# Fitting a Minibinder to a Bacterial Acyl-CoA Thioesterase

A tryptophan in a loop is the most distinctive residue of this site on a bacterial acyl-CoA thioesterase, which also includes a β-strand and a helical surface. A 73-residue minibinder was edited against it, and each design was made from the best one so far, called the baseline, and compared with it. All structures and outcomes here were computed rather than measured, and real binding may differ.

Target sequence: MKVDLFKKSFRVYFADTDAAQVVHHSRYITWLEAARIDYLEHIGCSYVSLQEKRIGLMPVSIVINYHKPLKFGDYFGIEISIESLKHTQVVIKGDVLRGNDLCCTSLVKLACVNEETWKPIKIPSYLKEAFAN

Starting binder: SSVTVQQNVIFPPFFSEEDIANGAALPEVRFTVRNGDGEVIFEETVEILQREALYADRLLAEVVDRIEGRLRQ

Modelled complex:
Amino acid sequence: MKVDLFKKSFRVYFADTDAAQVVHHSRYITWLEAARIDYLEHIGCSYVSLQEKRIGLMPVSIVINYHKPLKFGDYFGIEISIESLKHTQVVIKGDVLRGNDLCCTSLVKLACVNEETWKPIKIPSYLKEAFAN
Amino acid sequence: SSVTVQQNVIFPPFFSEEDIANGAALPEVRFTVRNGDGEVIFEETVEILQREALYADRLLAEVVDRIEGRLRQ
């Protein structure tokens, strides 16, 4: 059963593209990061609120697959979902979609750390529950 | 046509978990790029000077910019 699917909408501007109006591969990375940050806010666990509690979600592994290029003028969205959730780590999936075209996929593994000590910590229960919903 | 770009954060194996937690050890980041056949077409390991750099995907974006021509093949 699908409860909520977080999606952030974007459009491609000239600054995102090369002279052939094809999007730079690096731009997907910053769009995916923006969507991940907004997802955290959407579930009530904004990055700022985590920092206030000295909780860090540190990217320790990122895999990105580029399938179909985006071009100037395209409208697209990024869908964020939880791929896996463990005691100290979460893997967040990001899918870049232009209509029915899956243009890019990503998996980012985040380790939960104490921001004062940088020691790995268990993901707090409230955060685990937010990821699960 | 698809390309896989991977970033792996590596803590040196000779550092204890306590050294990592206390900030005595700084990680390295290994970037690996594979083409659609699974072949590695780029690999580089860089040292992190500040752990705060690990929160943003800045290093990955910079590596990808550097190899953009290879990714468009």

In the starting model, binder residues Val3, Val5, Gln7 and Val9 formed backbone hydrogen bonds with target residues Tyr66, Ile64, Ile62 and Val60, pairing the strands. The binder's second helix ran from the target's Trp118, past Met58 and Ile29, to His25.

## The paired strand and the second helix

The first design, V5I/N8L/Y55W/A61L, ranked far lower than the starting binder and was dropped. Originally, binder Val5 had rested on target Tyr66, Asn8 had hydrogen-bonded to target Ser61, Tyr55 had covered target Gly56 to Met58 and Glu115, and Ala61 had touched target Ile29. The edited binder could not be placed reliably, so no single edit could be blamed.

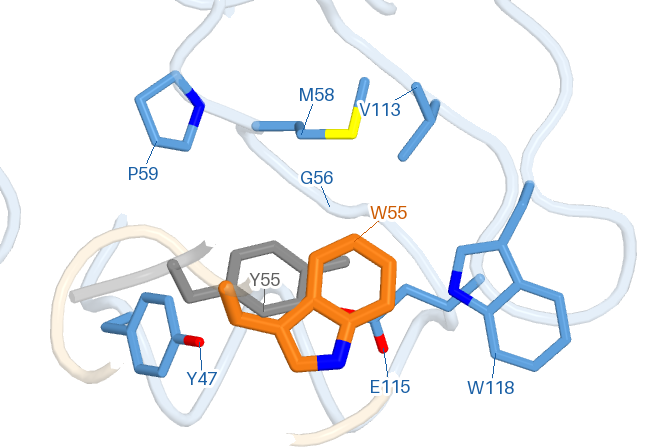
Y55W is shown with target Gly56, Met58, Glu115 and Trp118, with the old side chain gray, the new one orange and the target's residues blue. In every panel, a dashed line is a polar contact in that particular model; only those that persist from model to model count as bonds in the text.

Q6E left the ranking about level and was not kept. Binder Gln6 had lain against target Val63, whereas the glutamate only grazed target Val60 and Ser61. Elsewhere, binder Glu17 gained a salt bridge to target Lys119 and binder Leu60 left target Ile29, among other changes that may have offset one another.

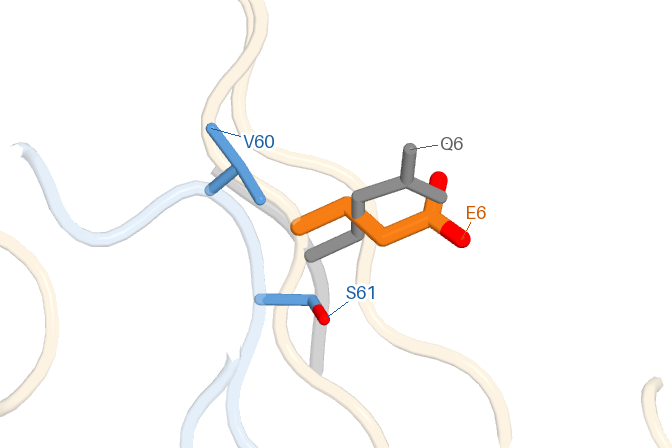
Q6E appears beside target Val60 and Ser61, with the old binder laid onto the new pose.

R51M/L54Q/D57R/E68Y was computed to be highly unfavorable, and the baseline stood. In the second helix, Arg51 had met target Trp118, Leu54 had met target Met58, Asp57 had formed a salt bridge with target Arg36, and Glu68 had hydrogen-bonded to target His25. No dependable pose emerged. Placing a positive charge near Arg36 may have hurt, but that edit was not tested alone.

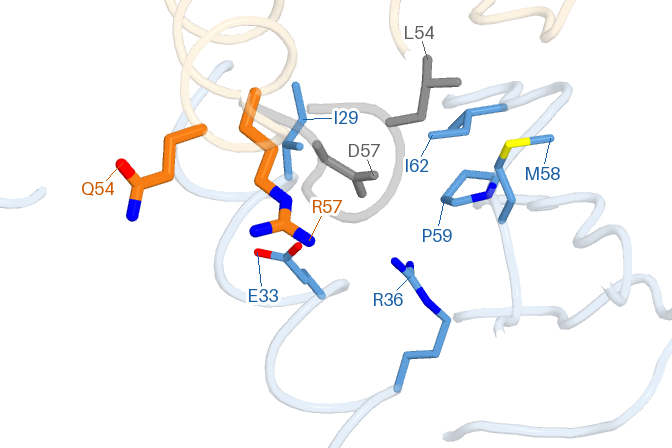
D57R and L54Q are laid onto the earlier design's pose, near target Glu33, Arg36 and Met58.

With L60R, the binder ranked far lower, and the edit was discarded. Leu60, in the second helix, had nestled against target Ile29 and Ile62, while the arginine variant had no convincing placement. A long, charged side chain probably suited these hydrophobic residues poorly, since burying a charge strips it of water.

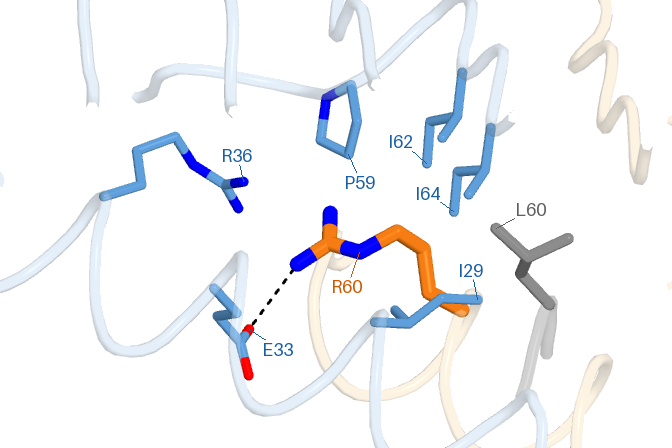
L60R is drawn among target Ile29, Glu33, Arg36 and Ile62.

V3A ranked far higher and became the baseline. Near the start of the binder strand, alanine kept the same backbone hydrogen bond to target Tyr66, so the local contacts did not explain the gain. Farther away, binder Glu17 and Gln50 reached target Trp118 and binder Ala53 met target Met58, while binder Tyr55 withdrew from target Leu57, Met58 and Glu115.

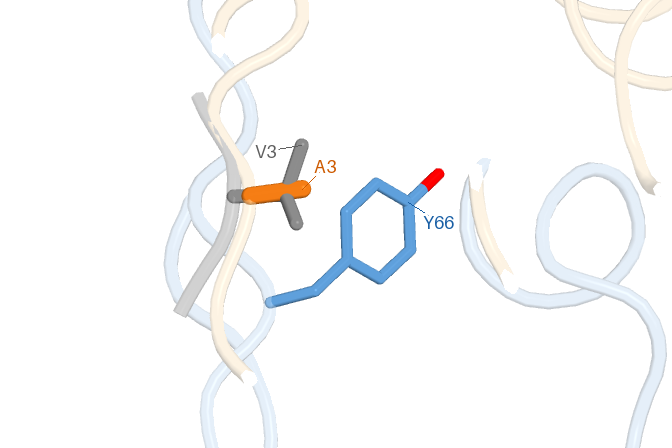
V3A is shown next to target Tyr66.

The design E17H/A53L/A61L/E68T was computed to be strongly unfavorable and was set aside. It replaced the binder residues that had touched target Trp118, Met58, Ile29 and His25, respectively, and gave no trustworthy complex. Threonine may have been too short for the hydrogen bonds of Glu68, or the leucines too bulky for the alanine sites, but these possibilities were not separated.

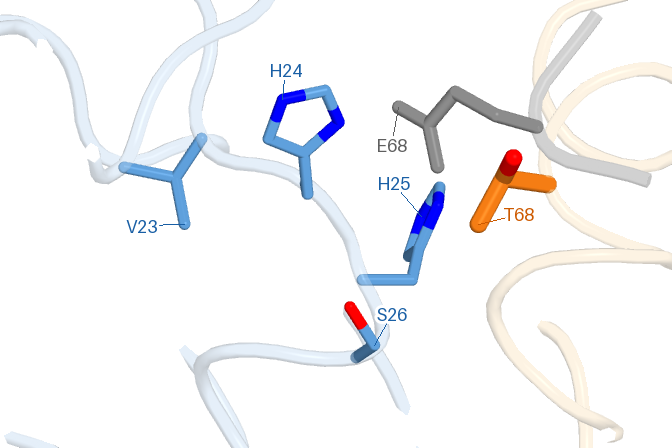
E68T is shown with target Val23, His24, His25 and Ser26.

Q6R ranked far below the baseline and was not adopted. Where binder Gln6 had contacted target Val63, arginine hydrogen-bonded to target Asn65, and the pose shifted. Binder Ala3, Thr4 and Val5 lost their hydrogen bonds to target Tyr66, Asn65 and Ile64. A new bond from binder Asp65 to target Ser26 apparently did not make up for the frayed strand pairing.

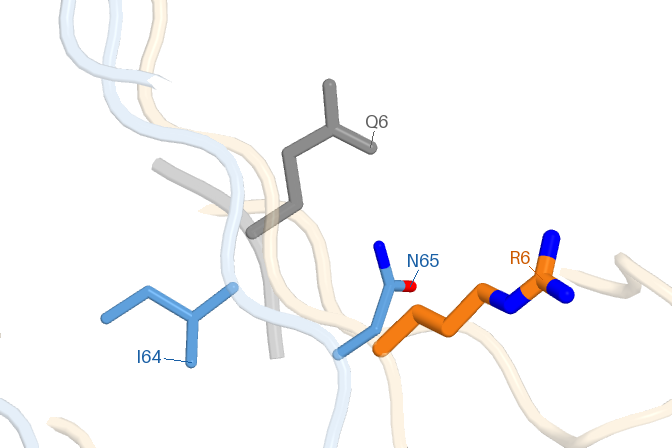
Q6R appears near target Ile64 and Asn65, with the old binder laid onto the new pose.

For E17D/R51L/V64I/L71E, the computed effect was very unfavorable, leaving the baseline unchanged. Binder Glu17 and Arg51 had leaned on target Trp118, Val64 on target His25, Ser26 and Ile29, and Leu71 on target His25. Both ends of the helical contact were thus altered together, and without a reliable pose the cause remained unresolved.

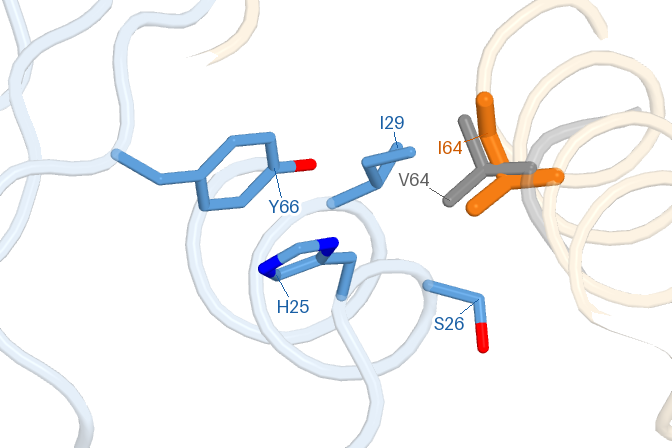
V64I is drawn with target His25, Ser26, Ile29 and Tyr66.

D57M ranked far lower, so aspartate stayed. Binder Asp57 had sat close to the like charge of target Glu33 but had also formed a salt bridge with target Arg36. Methionine traded these charge interactions for packing against target Ile29, Glu33 and Ile62. Binder Glu17 also left target Trp118, and binder Arg72 lost its hydrogen bond to target Val22. The salt bridge seemed to be worth more than the added packing and relief from repulsion.

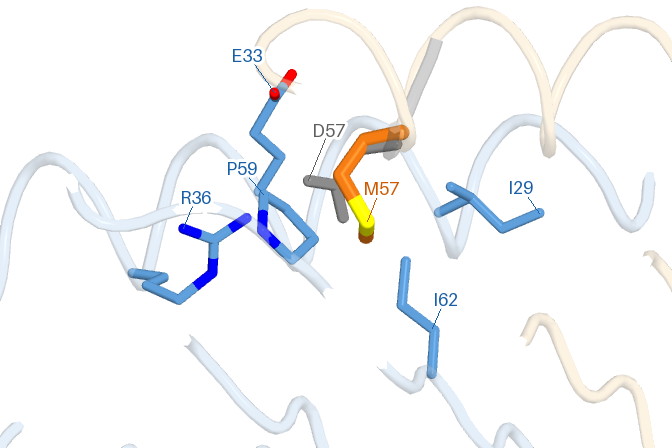
D57M is shown among target Ile29, Glu33, Arg36 and Ile62.

Q6R/Q7M/F31Y/Y55F was computed to be favorable, and all four edits were carried forward. Binder Met7 kept the backbone hydrogen bond to target Ile62 and added packing against it, as suits a flexible, nonpolar side chain. Binder Arg6 stayed on target Val63 this time, binder positions 31 and 55 had no steady target contact before or after, and binder Glu17 left target Trp118. Met7 was a plausible but unproven contributor. Q6R, so costly alone, showed that an edit can behave differently in company.

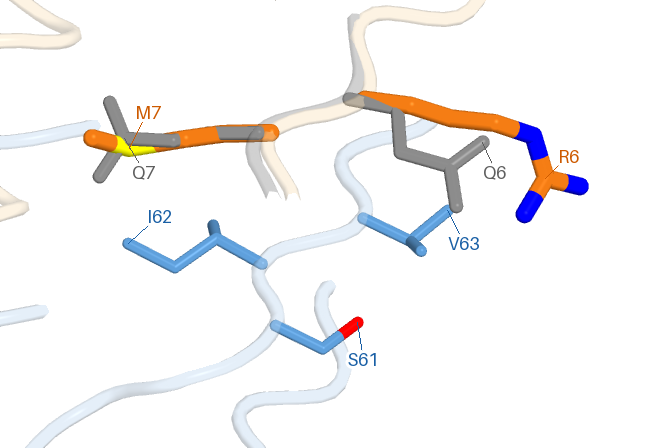
Q7M and Q6R are shown along target Ser61, Ile62 and Val63.

## Around the target's Ile29, Ile62 and Tyr66

L60T ranked far lower than this baseline and was rejected. Binder Leu60 had spanned target Ile29 and Ile62, whereas threonine touched Ile29 and Glu33. The shorter, more polar side chain presumably could not bridge the hydrophobic surface between the target's helix and strand.

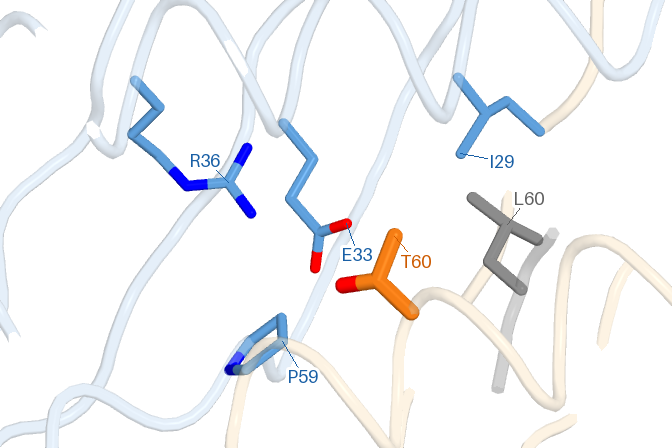
L60T appears with target Ile29, Glu33, Arg36 and Pro59, with the old binder laid onto the new pose.

The edit V5L was computed to be unfavorable, and valine was retained. Binder Leu5 preserved the backbone hydrogen bond to target Ile64 and the contact with target Tyr66, and binder Asp65 gained a hydrogen bond to target Ser26. These contacts did not account for the decline, although valine's greater preference for β-strands may have mattered.

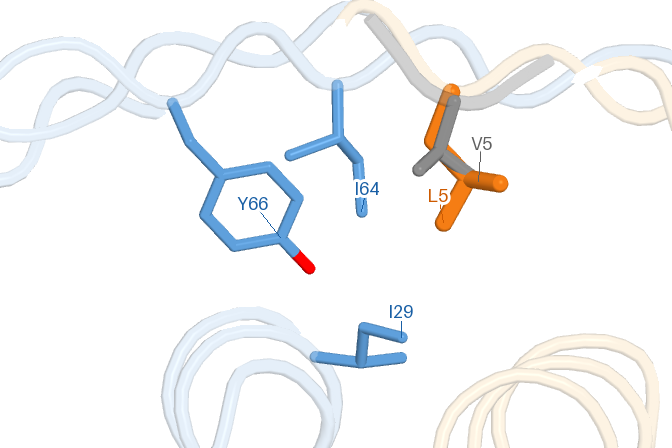
V5L is drawn beside target Ile29, Ile64 and Tyr66.

M7Y/F11I/L54I/D57S ranked much lower and went no further. Binder Tyr7 lacked methionine's backbone bond to target Ile62, and binder Ile54 gave up leucine's contacts with target Met58 and Trp118. Binder Ser57 made a hydrogen bond to target Arg36 in place of the salt bridge. In a binder loop, Ile11 settled on target Val60, where Phe11 had only brushed target Met58. Binder Leu71 and Arg72 also released target His25 and Val22, so the losses were too widespread to assign to one edit.

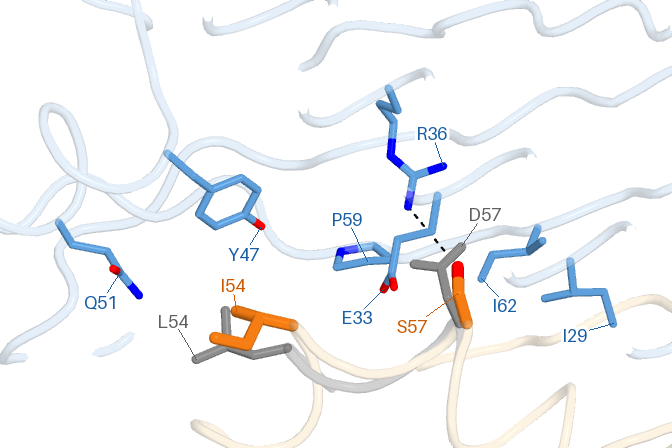
D57S and L54I are shown with target Glu33, Arg36, Tyr47 and Pro59.

## The rim of the interface and the second helix

S16D made no appreciable difference to the ranking and was not retained. Neither serine nor aspartate at this binder loop position held a lasting contact with the target, which probably explained why the added charge mattered so little.

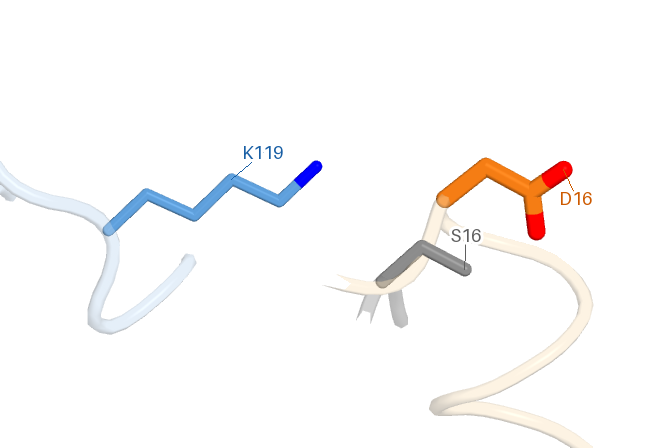
S16D is shown with target Lys119.

The R6E design ranked about the same as the baseline, which kept its arginine. Either side chain lay against target Val63. Tolerance of a charge reversal suggested that charge at binder position 6 contributed little in this pose.

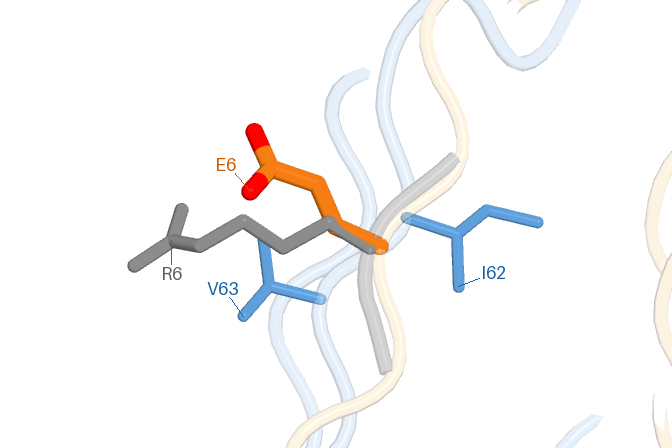
R6E is drawn alongside target Ile62 and Val63.

Q50W ranked higher and entered the baseline. Gln50, in the binder's second helix, had already touched target Trp118, and tryptophan kept that contact with a broad aromatic ring, likely a better partner for another tryptophan. The binder's first helix also joined in, with Glu17 meeting target Thr117 and Ile20 meeting target Trp118.

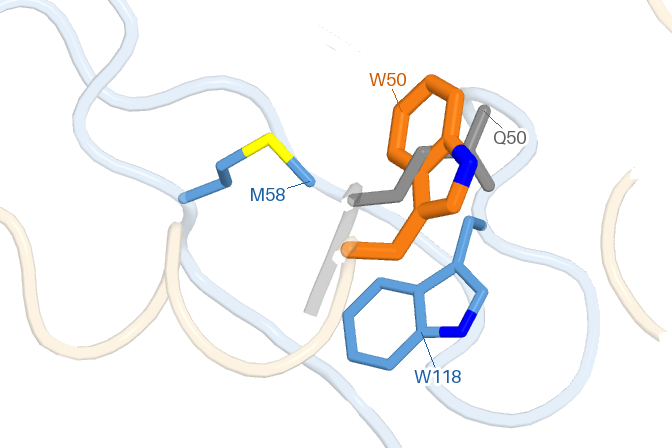
Q50W is shown with target Met58 and Trp118.

L60Y was computed to be strongly unfavorable, and leucine remained. Tyrosine kept the contacts with target Ile29 and Ile62 and added a hydrogen bond to the backbone of target Pro59. Binder Asp57 also reached Pro59, while binder Glu17 left target Thr117. The contacts alone did not explain so large a fall. Taken with arginine and threonine, the result suggested a site suited to leucine's size and wholly nonpolar character.

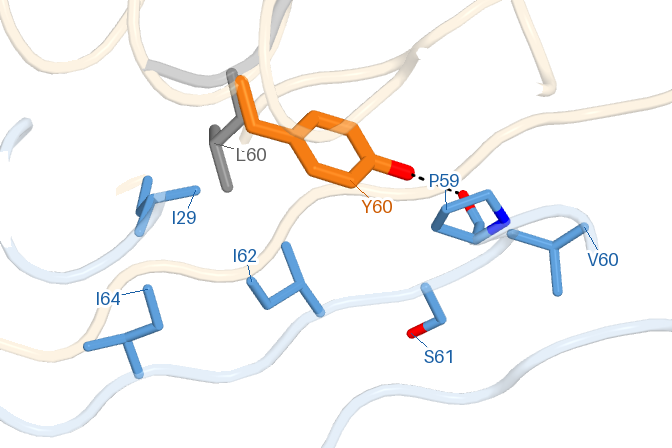
L60Y is drawn among target Ile29, Pro59, Ile62 and Ile64.

## The interface as a whole

The best design carried V3A/Q6R/Q7M/F31Y/Q50W/Y55F. It ranked far higher than the starting binder, and its interface was predicted with confidence.

Final binder: SSATVRMNVIFPPFFSEEDIANGAALPEVRYTVRNGDGEVIFEETVEILWREALFADRLLAEVVDRIEGRLRQ

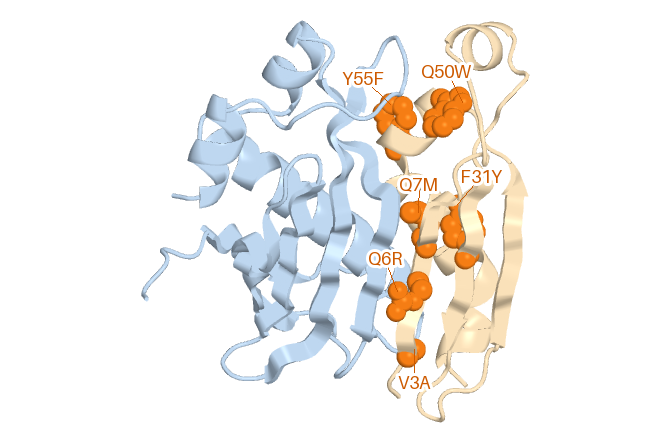
The final complex is shown with the target pale blue, the binder pale orange and the side chains that differ from the start as orange spheres.

The predictions favored a binder strand paired through positions 3, 5, 7 and 9 with the target's Val60 to Tyr66 stretch. Alanine was much preferred to valine at position 3, and valine to leucine at 5. Methionine at 7 added packing on target Ile62, though it was tested only in a group. Position 6 accepted glutamate, while the effect of arginine depended on the accompanying edits.

On the binder's second helix, the predictions favored tryptophan at 50 against target Trp118, aspartate at 57 beside target Arg36, and leucine at 60 across target Ile29 and Ile62. Binder Leu54, Ala61, Val64 and Leu71 supplied further nonpolar contacts, and binder Glu68 and Arg72 made polar links to target His25 and Asp18, although none of these was tested singly. The changes to avoid, for predicted binding, were a charged, small polar or aromatic residue at position 60, trading the salt bridge at 57 for hydrophobic packing, and edits that loosened the strand pairing.